Shaping a minibinder for a GNAT acetyltransferase

The starting design is a 73-residue minibinder with three helices and no reliably predicted position on its target, a GNAT family N-acetyltransferase from an unclassified Mesorhizobium. All structures and binding effects here come from computation, not measurement.

The target sequence: MLRYVACTPSYHRHWAVADIETDRCLGLVSYHDGHIRNKRAAIGYFINPAYQSRGMATEAVSAMLDFCVDDLGLHRLQAFIDPNNTPSRKLVEKLRFGREGLLRDHLRVGGIWRDEILYALLRTGRSSSAAVPALFPERAL

The starting binder: YIGDEPSKFLMELLSDVAKTYKIGNGDPVSDEDDLKKFLKDLLKQQDIEEDVSNMSMEEVEFVLRSLIIRFFR

Predicted starting complex, target first:
Amino acid sequence: MLRYVACTPSYHRHWAVADIETDRCLGLVSYHDGHIRNKRAAIGYFINPAYQSRGMATEAVSAMLDFCVDDLGLHRLQAFIDPNNTPSRKLVEKLRFGREGLLRDHLRVGGIWRDEILYALLRTGRSSSAAVPALFPERAL
Amino acid sequence: YIGDEPSKFLMELLSDVAKTYKIGNGDPVSDEDDLKKFLKDLLKQQDIEEDVSNMSMEEVEFVLRSLIIRFFR
Repeated sequence: MLRYVACTPSYHRHWAVADIETDRCLGLVSYHDGHIRNKRAAIGYFINPAYQSRGMATEAVSAMLDFCVDDLGLHRLQAFIDPNNTPSRKLVEKLRFGREGLLRDHLRVGGIWRDEILYALLRTGRSSSAAVPALFPERAL
Repeated sequence: YIGDEPSKFLMELLSDVAKTYKIGNGDPVSDEDDLKKFLKDLLKQQDIEEDVSNMSMEEVEFVLRSLIIRFFR
């Protein structure tokens, strides 16, 4: 009998993106696959396509990036984006993510393998914030 | 605007997702039974064998948020 040892460094948080006037949920933003020692995580977001052209996605993702850098002290933020998802590619490029490569057959969706583009943003490329609350030292493993 | 998500916002989002991406029959999501059904339908559509019958509602909601971001981004 084999035992599986759970990976302890992964963590996530989700937020709803809501329209202030209507209080309608327009999407989600998150970070996931956190790696405490290497101070990195991946980000994710989903915005209903009808709302992507309103600047709300960019605002929401930018606020999450600020939290990841300033509050969590993360150094490297990654995004995996379908090559055909032009709105998402434009969003992360506007937020100064750099393209690092094409990952062939990186995601399986509905039984079909899809490529993804790896984008990354380094803390030094986002802001000159001097201090961030140190959440990770309190959770030393 | 970003805030902590209550279950109400998740149900509204999933109702739009079900219709837009044809999850199950596109049925609206209005209660906890609908959340479990949505998760079952989503996993089946993705050819993922996972038994969700014993998951707590907190687990169901967390997994749904994670899968929506991963699958529909």

Each variant is made from, and compared with, the best design so far, called the baseline.

How does swapping G to F at position 3 and F to M at position 72 alter the interaction? Both are loop residues with no known partners. Predicted binding is about the same, so the baseline stays. The binder still has no settled position, leaving no contacts to interpret.

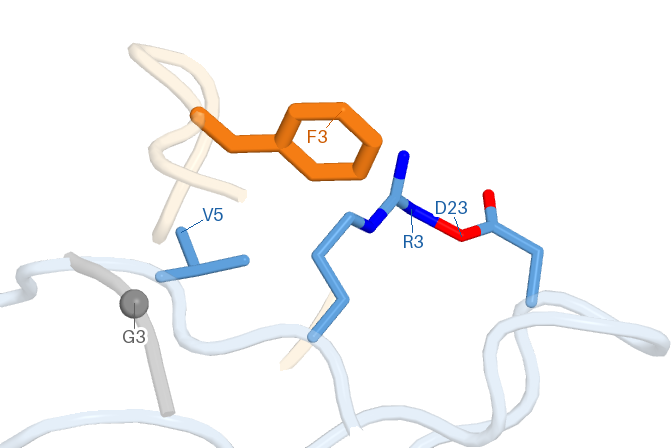
Position 3, G (gray) to F (orange), with target R3, V5 and D23 (blue) and the old binder laid onto the new pose. Only one of the repeated predictions is pictured each time, with dashes for its possible hydrogen bonds; only those that persist from model to model count as bonds in the text.

Is it beneficial, detrimental or neutral to swap D to Q at position 16, V to I at 17 and Y to W at 21? All lie in the first helix, their contacts unknown. The prediction is detrimental. The swaps remove a charge and add bulk, but without a dependable pose the cause remains open.

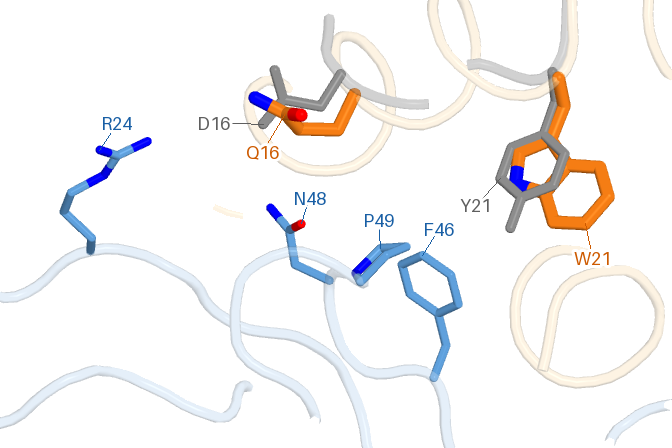
D to Q at 16 and Y to W at 21, with target R24, F46, N48 and P49.

Where does a variant rank with I to M at position 2, E to L at 5 and E to W at 12? None of these has an established partner. It ranks below the baseline in predicted binding. Trading first-helix acids for hydrophobic groups leaves the placement uncertain, so no contact explains the decline.

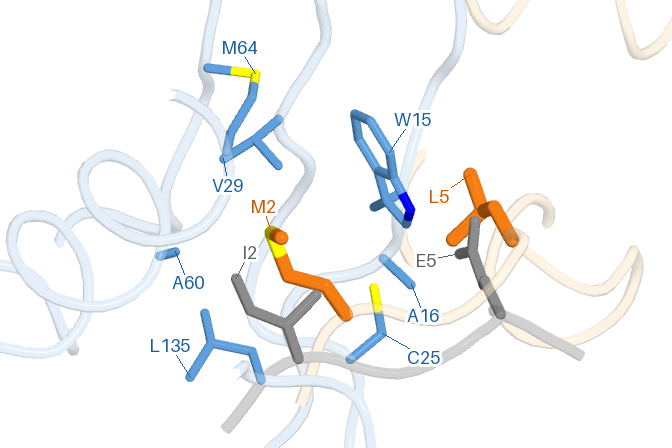
I to M at 2 and E to L at 5, with target W15, A16, C25 and V29.

Does swapping E to Q at position 12 and R to M at 73, neither with known contacts, improve binding, or is it a liability? It improves predicted binding, and both swaps enter the baseline. A credible pose now appears. Binder Q12 rests against target R24 and hydrogen-bonds to the backbone of target C25. Binder M73 lies on target G44 and Y45, its backbone hydrogen-bonding to target N85. Uncharged side chains may settle more easily against these surfaces, though neither swap can be credited alone.

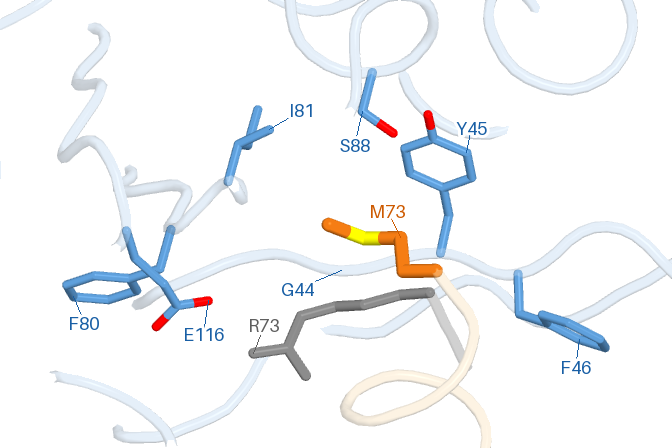
R to M at 73, with target G44, Y45, F46 and F80.

Suppose I goes to F at position 2 and R to M at 65: is binding predicted to drop? Binder I2 touches target A6, while R65, in the third helix, lies across target C7, H14 and L28. Yes, it is predicted to drop, and the pose becomes uncertain. The ring may fit poorly, or arginine's reach and polar tip may be missed.

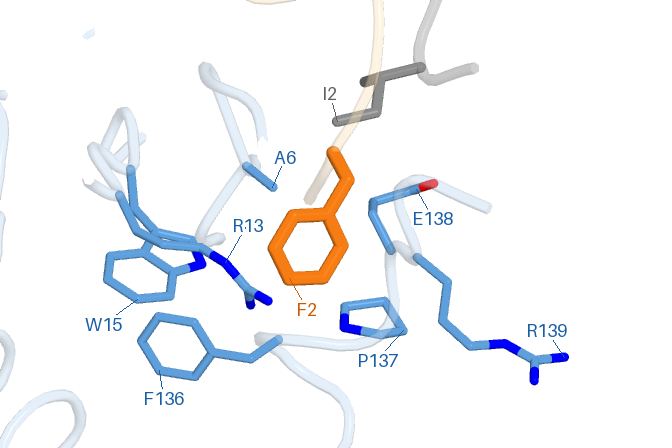
I to F at 2, laid onto the earlier pose, with target A6, R13 and W15.

What happens to the interaction when Q goes to D at position 12 and I to Q at 69? Binder Q12 meets target R24 and C25, and I69, in the third helix, covers target L28, G44 and Y45. The predicted interaction is greatly diminished, with no reliable pose. Burying a polar amide against those strands is plausibly costly, and the shorter aspartate cannot donate a hydrogen bond as glutamine can.

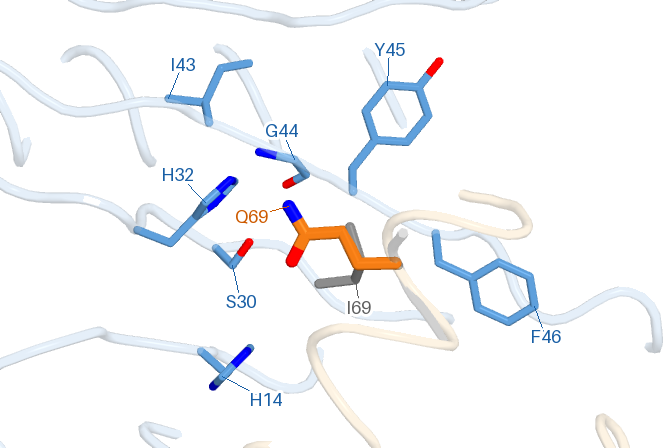
I to Q at 69, laid onto the earlier pose, with target S30, G44, Y45 and F46.

Which label fits I to V at position 2 with I to W at 68: beneficial, detrimental or neutral? Binder I2 touches target A6, and I68 leans on target F46. The prediction is strongly detrimental, and the binder loses its defined placement. Tryptophan may be too large for the space beneath the third helix, although trimming position 2 could contribute.

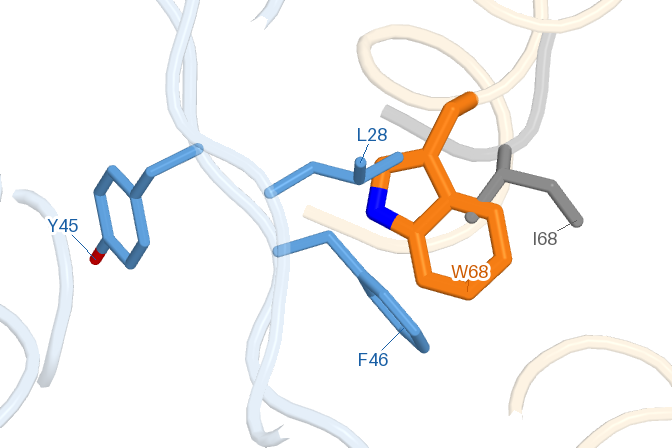
I to W at 68, laid onto the earlier pose, with target L28, Y45 and F46.

How should Y to A at position 21, R to F at 65 and S to N at 66 rank together? Binder Y21 grazes target F46 and P49, R65 spans target C7, H14 and L28, and S66 hydrogen-bonds to target H14. The variant is predicted to rank below the baseline, with its pose in doubt. Reshaping neighbouring side chains may spoil the fit around that histidine, while alanine gives up tyrosine's reach.

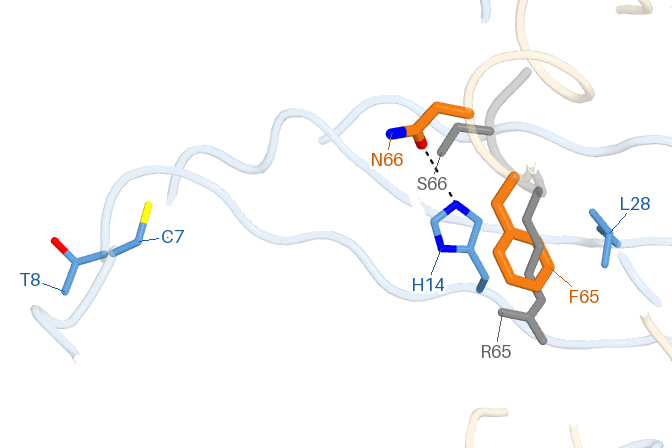
R to F at 65 and S to N at 66, with target C7, T8, H14 and L28.

Is swapping Y to H at position 1 and M to Q at 73 an improvement or a liability? Binder Y1 has no lasting partner, while M73 meets target G44, Y45 and N85. It greatly improves predicted binding and becomes the baseline. Binder H1 also stays free, Q73 keeps the backbone hydrogen bond to target N85 without methionine's packing, and binder E5 now touches target V5. A polar side chain may suit the chain's end better, but these contacts do not account for so large a gain.

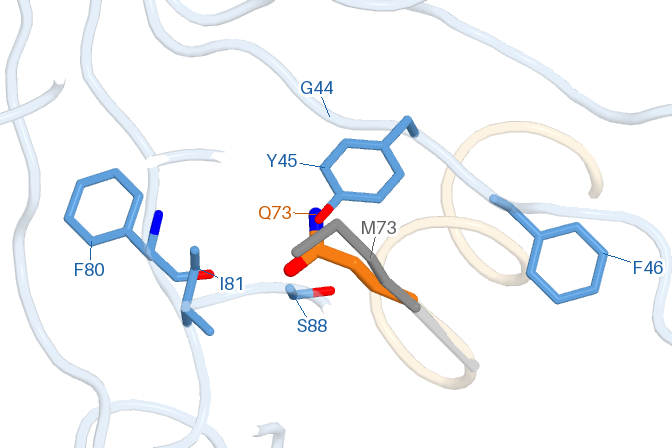
M to Q at 73, with target G44, Y45, F80 and S88.

If E goes to D at position 5 and F to L at 9, is binding expected to drop? In the first helix, E5 forms a salt bridge with target R3, touches target V5 and sits near the like-charged target D23. Binder F9 covers target V5, A16, A18, D23 and C25. Yes, it is expected to drop sharply. D5 holds no stable contact, while L9 retains target V5, A16 and C25. Aspartate has the same charge but probably lacks the reach for the salt bridge; leucine's share cannot be separated here.

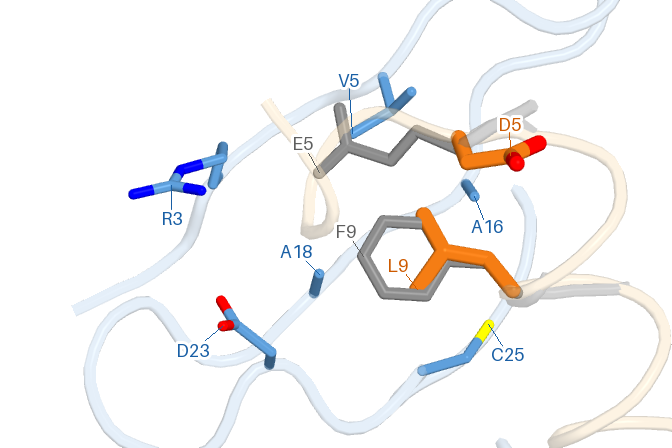
E to D at 5 and F to L at 9, with target R3, V5, A16 and C25.

How is the interaction altered by F to R at position 9 and F to L at 72? Binder F9 covers the patch around target V5 and A16, and F72 meets target F46. The predicted interaction is diminished. R9 forms a salt bridge with target D23 but approaches the positive target R3. Binder E5 loses its own bridge, and both it and P6 leave target V5. L72 keeps its partner, and binder Q12 and Y21 gain packing. A positive charge on this largely nonpolar patch likely unsettles the start of the helix.

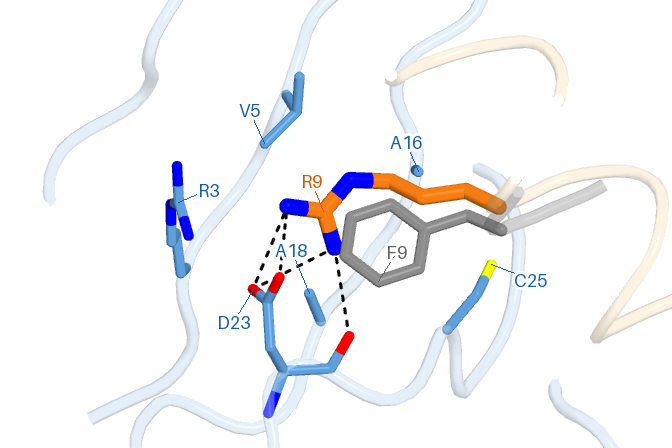
F to R at 9, with target R3, V5, A16 and D23.

Are F to L at position 9, R to M at 65 and F to M at 72 together beneficial, detrimental or neutral? The old residues cover, respectively, the target's V5 patch, its C7, H14 and L28, and its F46. They are predicted to be strongly detrimental. L9 loses target V5 and D23, and M65 loses target C7, although M72 keeps its partner and binder I68 gains target L28. Thinner packing on both helices may add up, but no single swap is isolated.

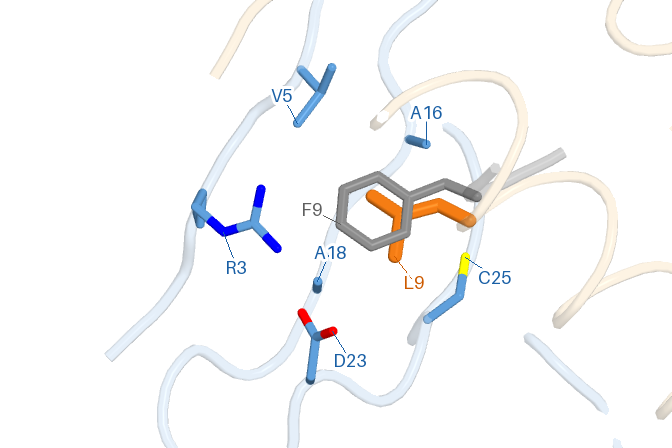
F to L at 9, with target V5, A16, A18 and C25.

Where do R to W at position 65 and F to I at 72 place a variant? R65 lies along target C7, H14 and L28, and F72 against target F46. Its predicted binding falls far below the baseline. Both replacements keep those partners, and binder Q12, Y21 and F71 gain contacts. However, binder F62 and S66 lose target H14, and binder Q46 loses its hydrogen bond to target G110. The rigid indole may displace its neighbours, or isoleucine may replace a ring poorly.

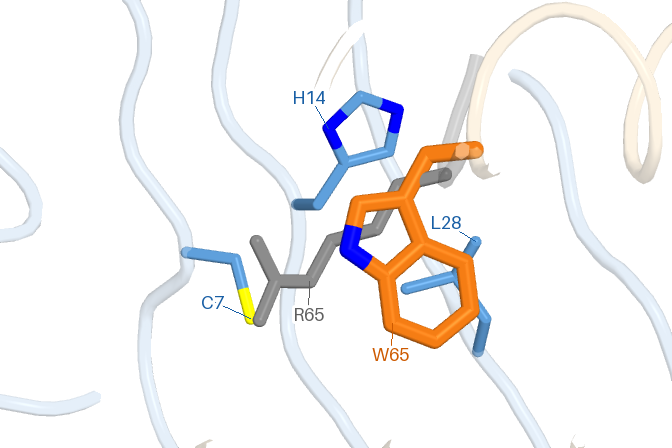
R to W at 65, with target C7, H14 and L28.

Do F to D at position 62 and R to M at 70 help binding or hinder it? In the third helix, F62 covers target T8, H12 and H14, while R70 touches target L107 and forms a salt bridge with target E116. The pair is a predicted liability. D62 keeps only target H12, now with a hydrogen bond, and M70 keeps target L107 but cannot pair charges. Binder E5 and P6 also lose contacts with the target's first strand. Lost aromatic cover, lost salt bridges or both could be responsible.

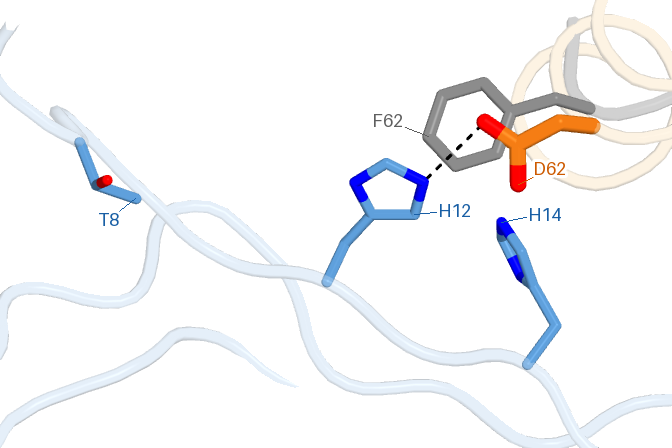
F to D at 62, with target T8, H12 and H14.

Assume F goes to L at position 9, Q to R at 45 and I to L at 68: does predicted binding drop? F9 covers the target's V5 patch, Q45 in the second helix brushes target G110, and I68 touches target F46. No, it is predicted to rise, and all three swaps join the baseline. L9 holds target V5, A16 and C25, R45 remains peripheral, and L68 reaches both target L28 and F46. Binder V17 and Y21 settle on target P49, and binder F71 on target L107. Binder E5 moves clear of target D23, though S66 loses its hydrogen bond. Leucine at 9 also appeared in two much poorer variants, so its companions seem to matter, perhaps through L68 seating the helices better.

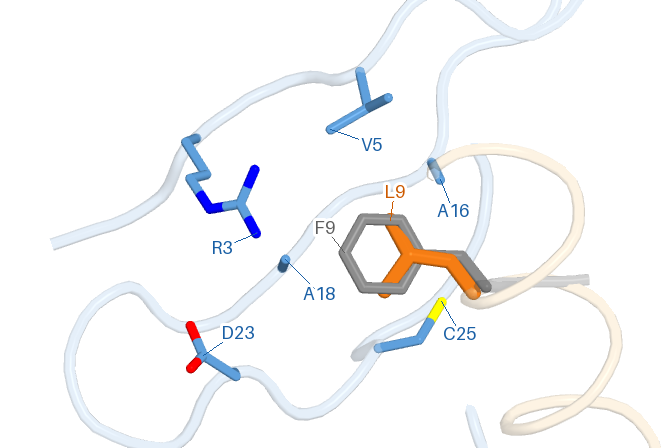
F to L at 9, with target R3, V5, A16 and C25.

What do L to Q at position 13, R to V at 45 and Q to V at 46 do to the interaction? Binder L13 nestles among target C25, L28, F46 and N48, while R45 skims target G110 and Q46 hydrogen-bonds to that glycine's backbone. The predicted interaction is greatly diminished. Q13 keeps those neighbours and hydrogen-bonds to target N48, but binder D16 loses its hold on that asparagine. V45 has no persistent partner, and V46 only grazes target V109 and G110. A buried amide and the forfeited hydrogen bonds probably outweigh the new bond.

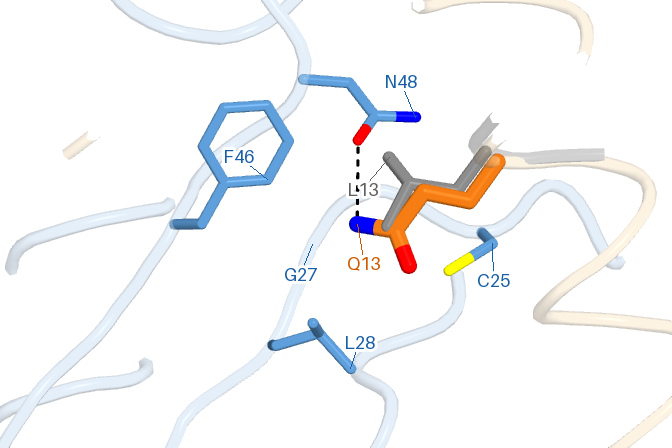
L to Q at 13, with target C25, L28, F46 and N48.

The best design overall differs from the start by H1, L9, Q12, R45, L68 and Q73. It has a confidently modelled interface and far better predicted binding.

Its sequence: HIGDEPSKLLMQLLSDVAKTYKIGNGDPVSDEDDLKKFLKDLLKRQDIEEDVSNMSMEEVEFVLRSLLIRFFQ

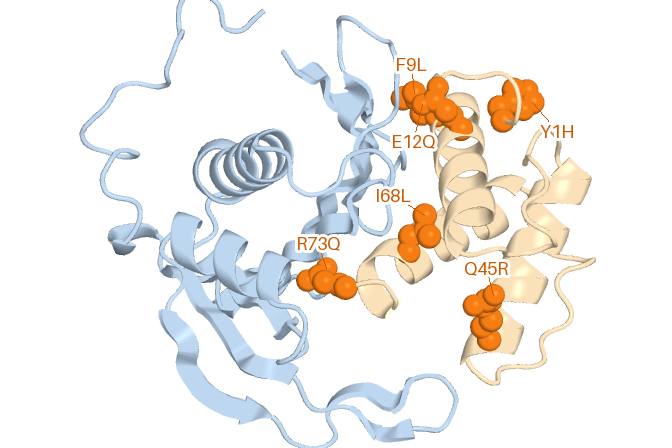
The final complex, with the target pale blue, the binder pale orange and side chains that differ from the start as orange spheres.

For this target, the predictions favor a hydrophobic centre of moderately sized side chains. Binder L13, L68 and I69 gather around target L28, binder V17 and F72 help cover target F46, and binder L9 lies on target V5, A16 and C25. Beside target H14, they favor keeping the binder's aromatic F62 and long R65.

Around that centre, they favor polar groups with enough reach. Binder E5, D16 and R70 pair with target R3, R24 and E116, respectively, while glutamines at binder positions 12, 46 and 73 hydrogen-bond to the target backbone at C25, G110 and Y45.

They disfavor variants with polar residues at binder positions 13 or 69, charges at 9 or 62, large rings at 65 or 68, methionine at 65, or a shorter acid at 5. Because every swap came with others, each of these preferences remains an inference.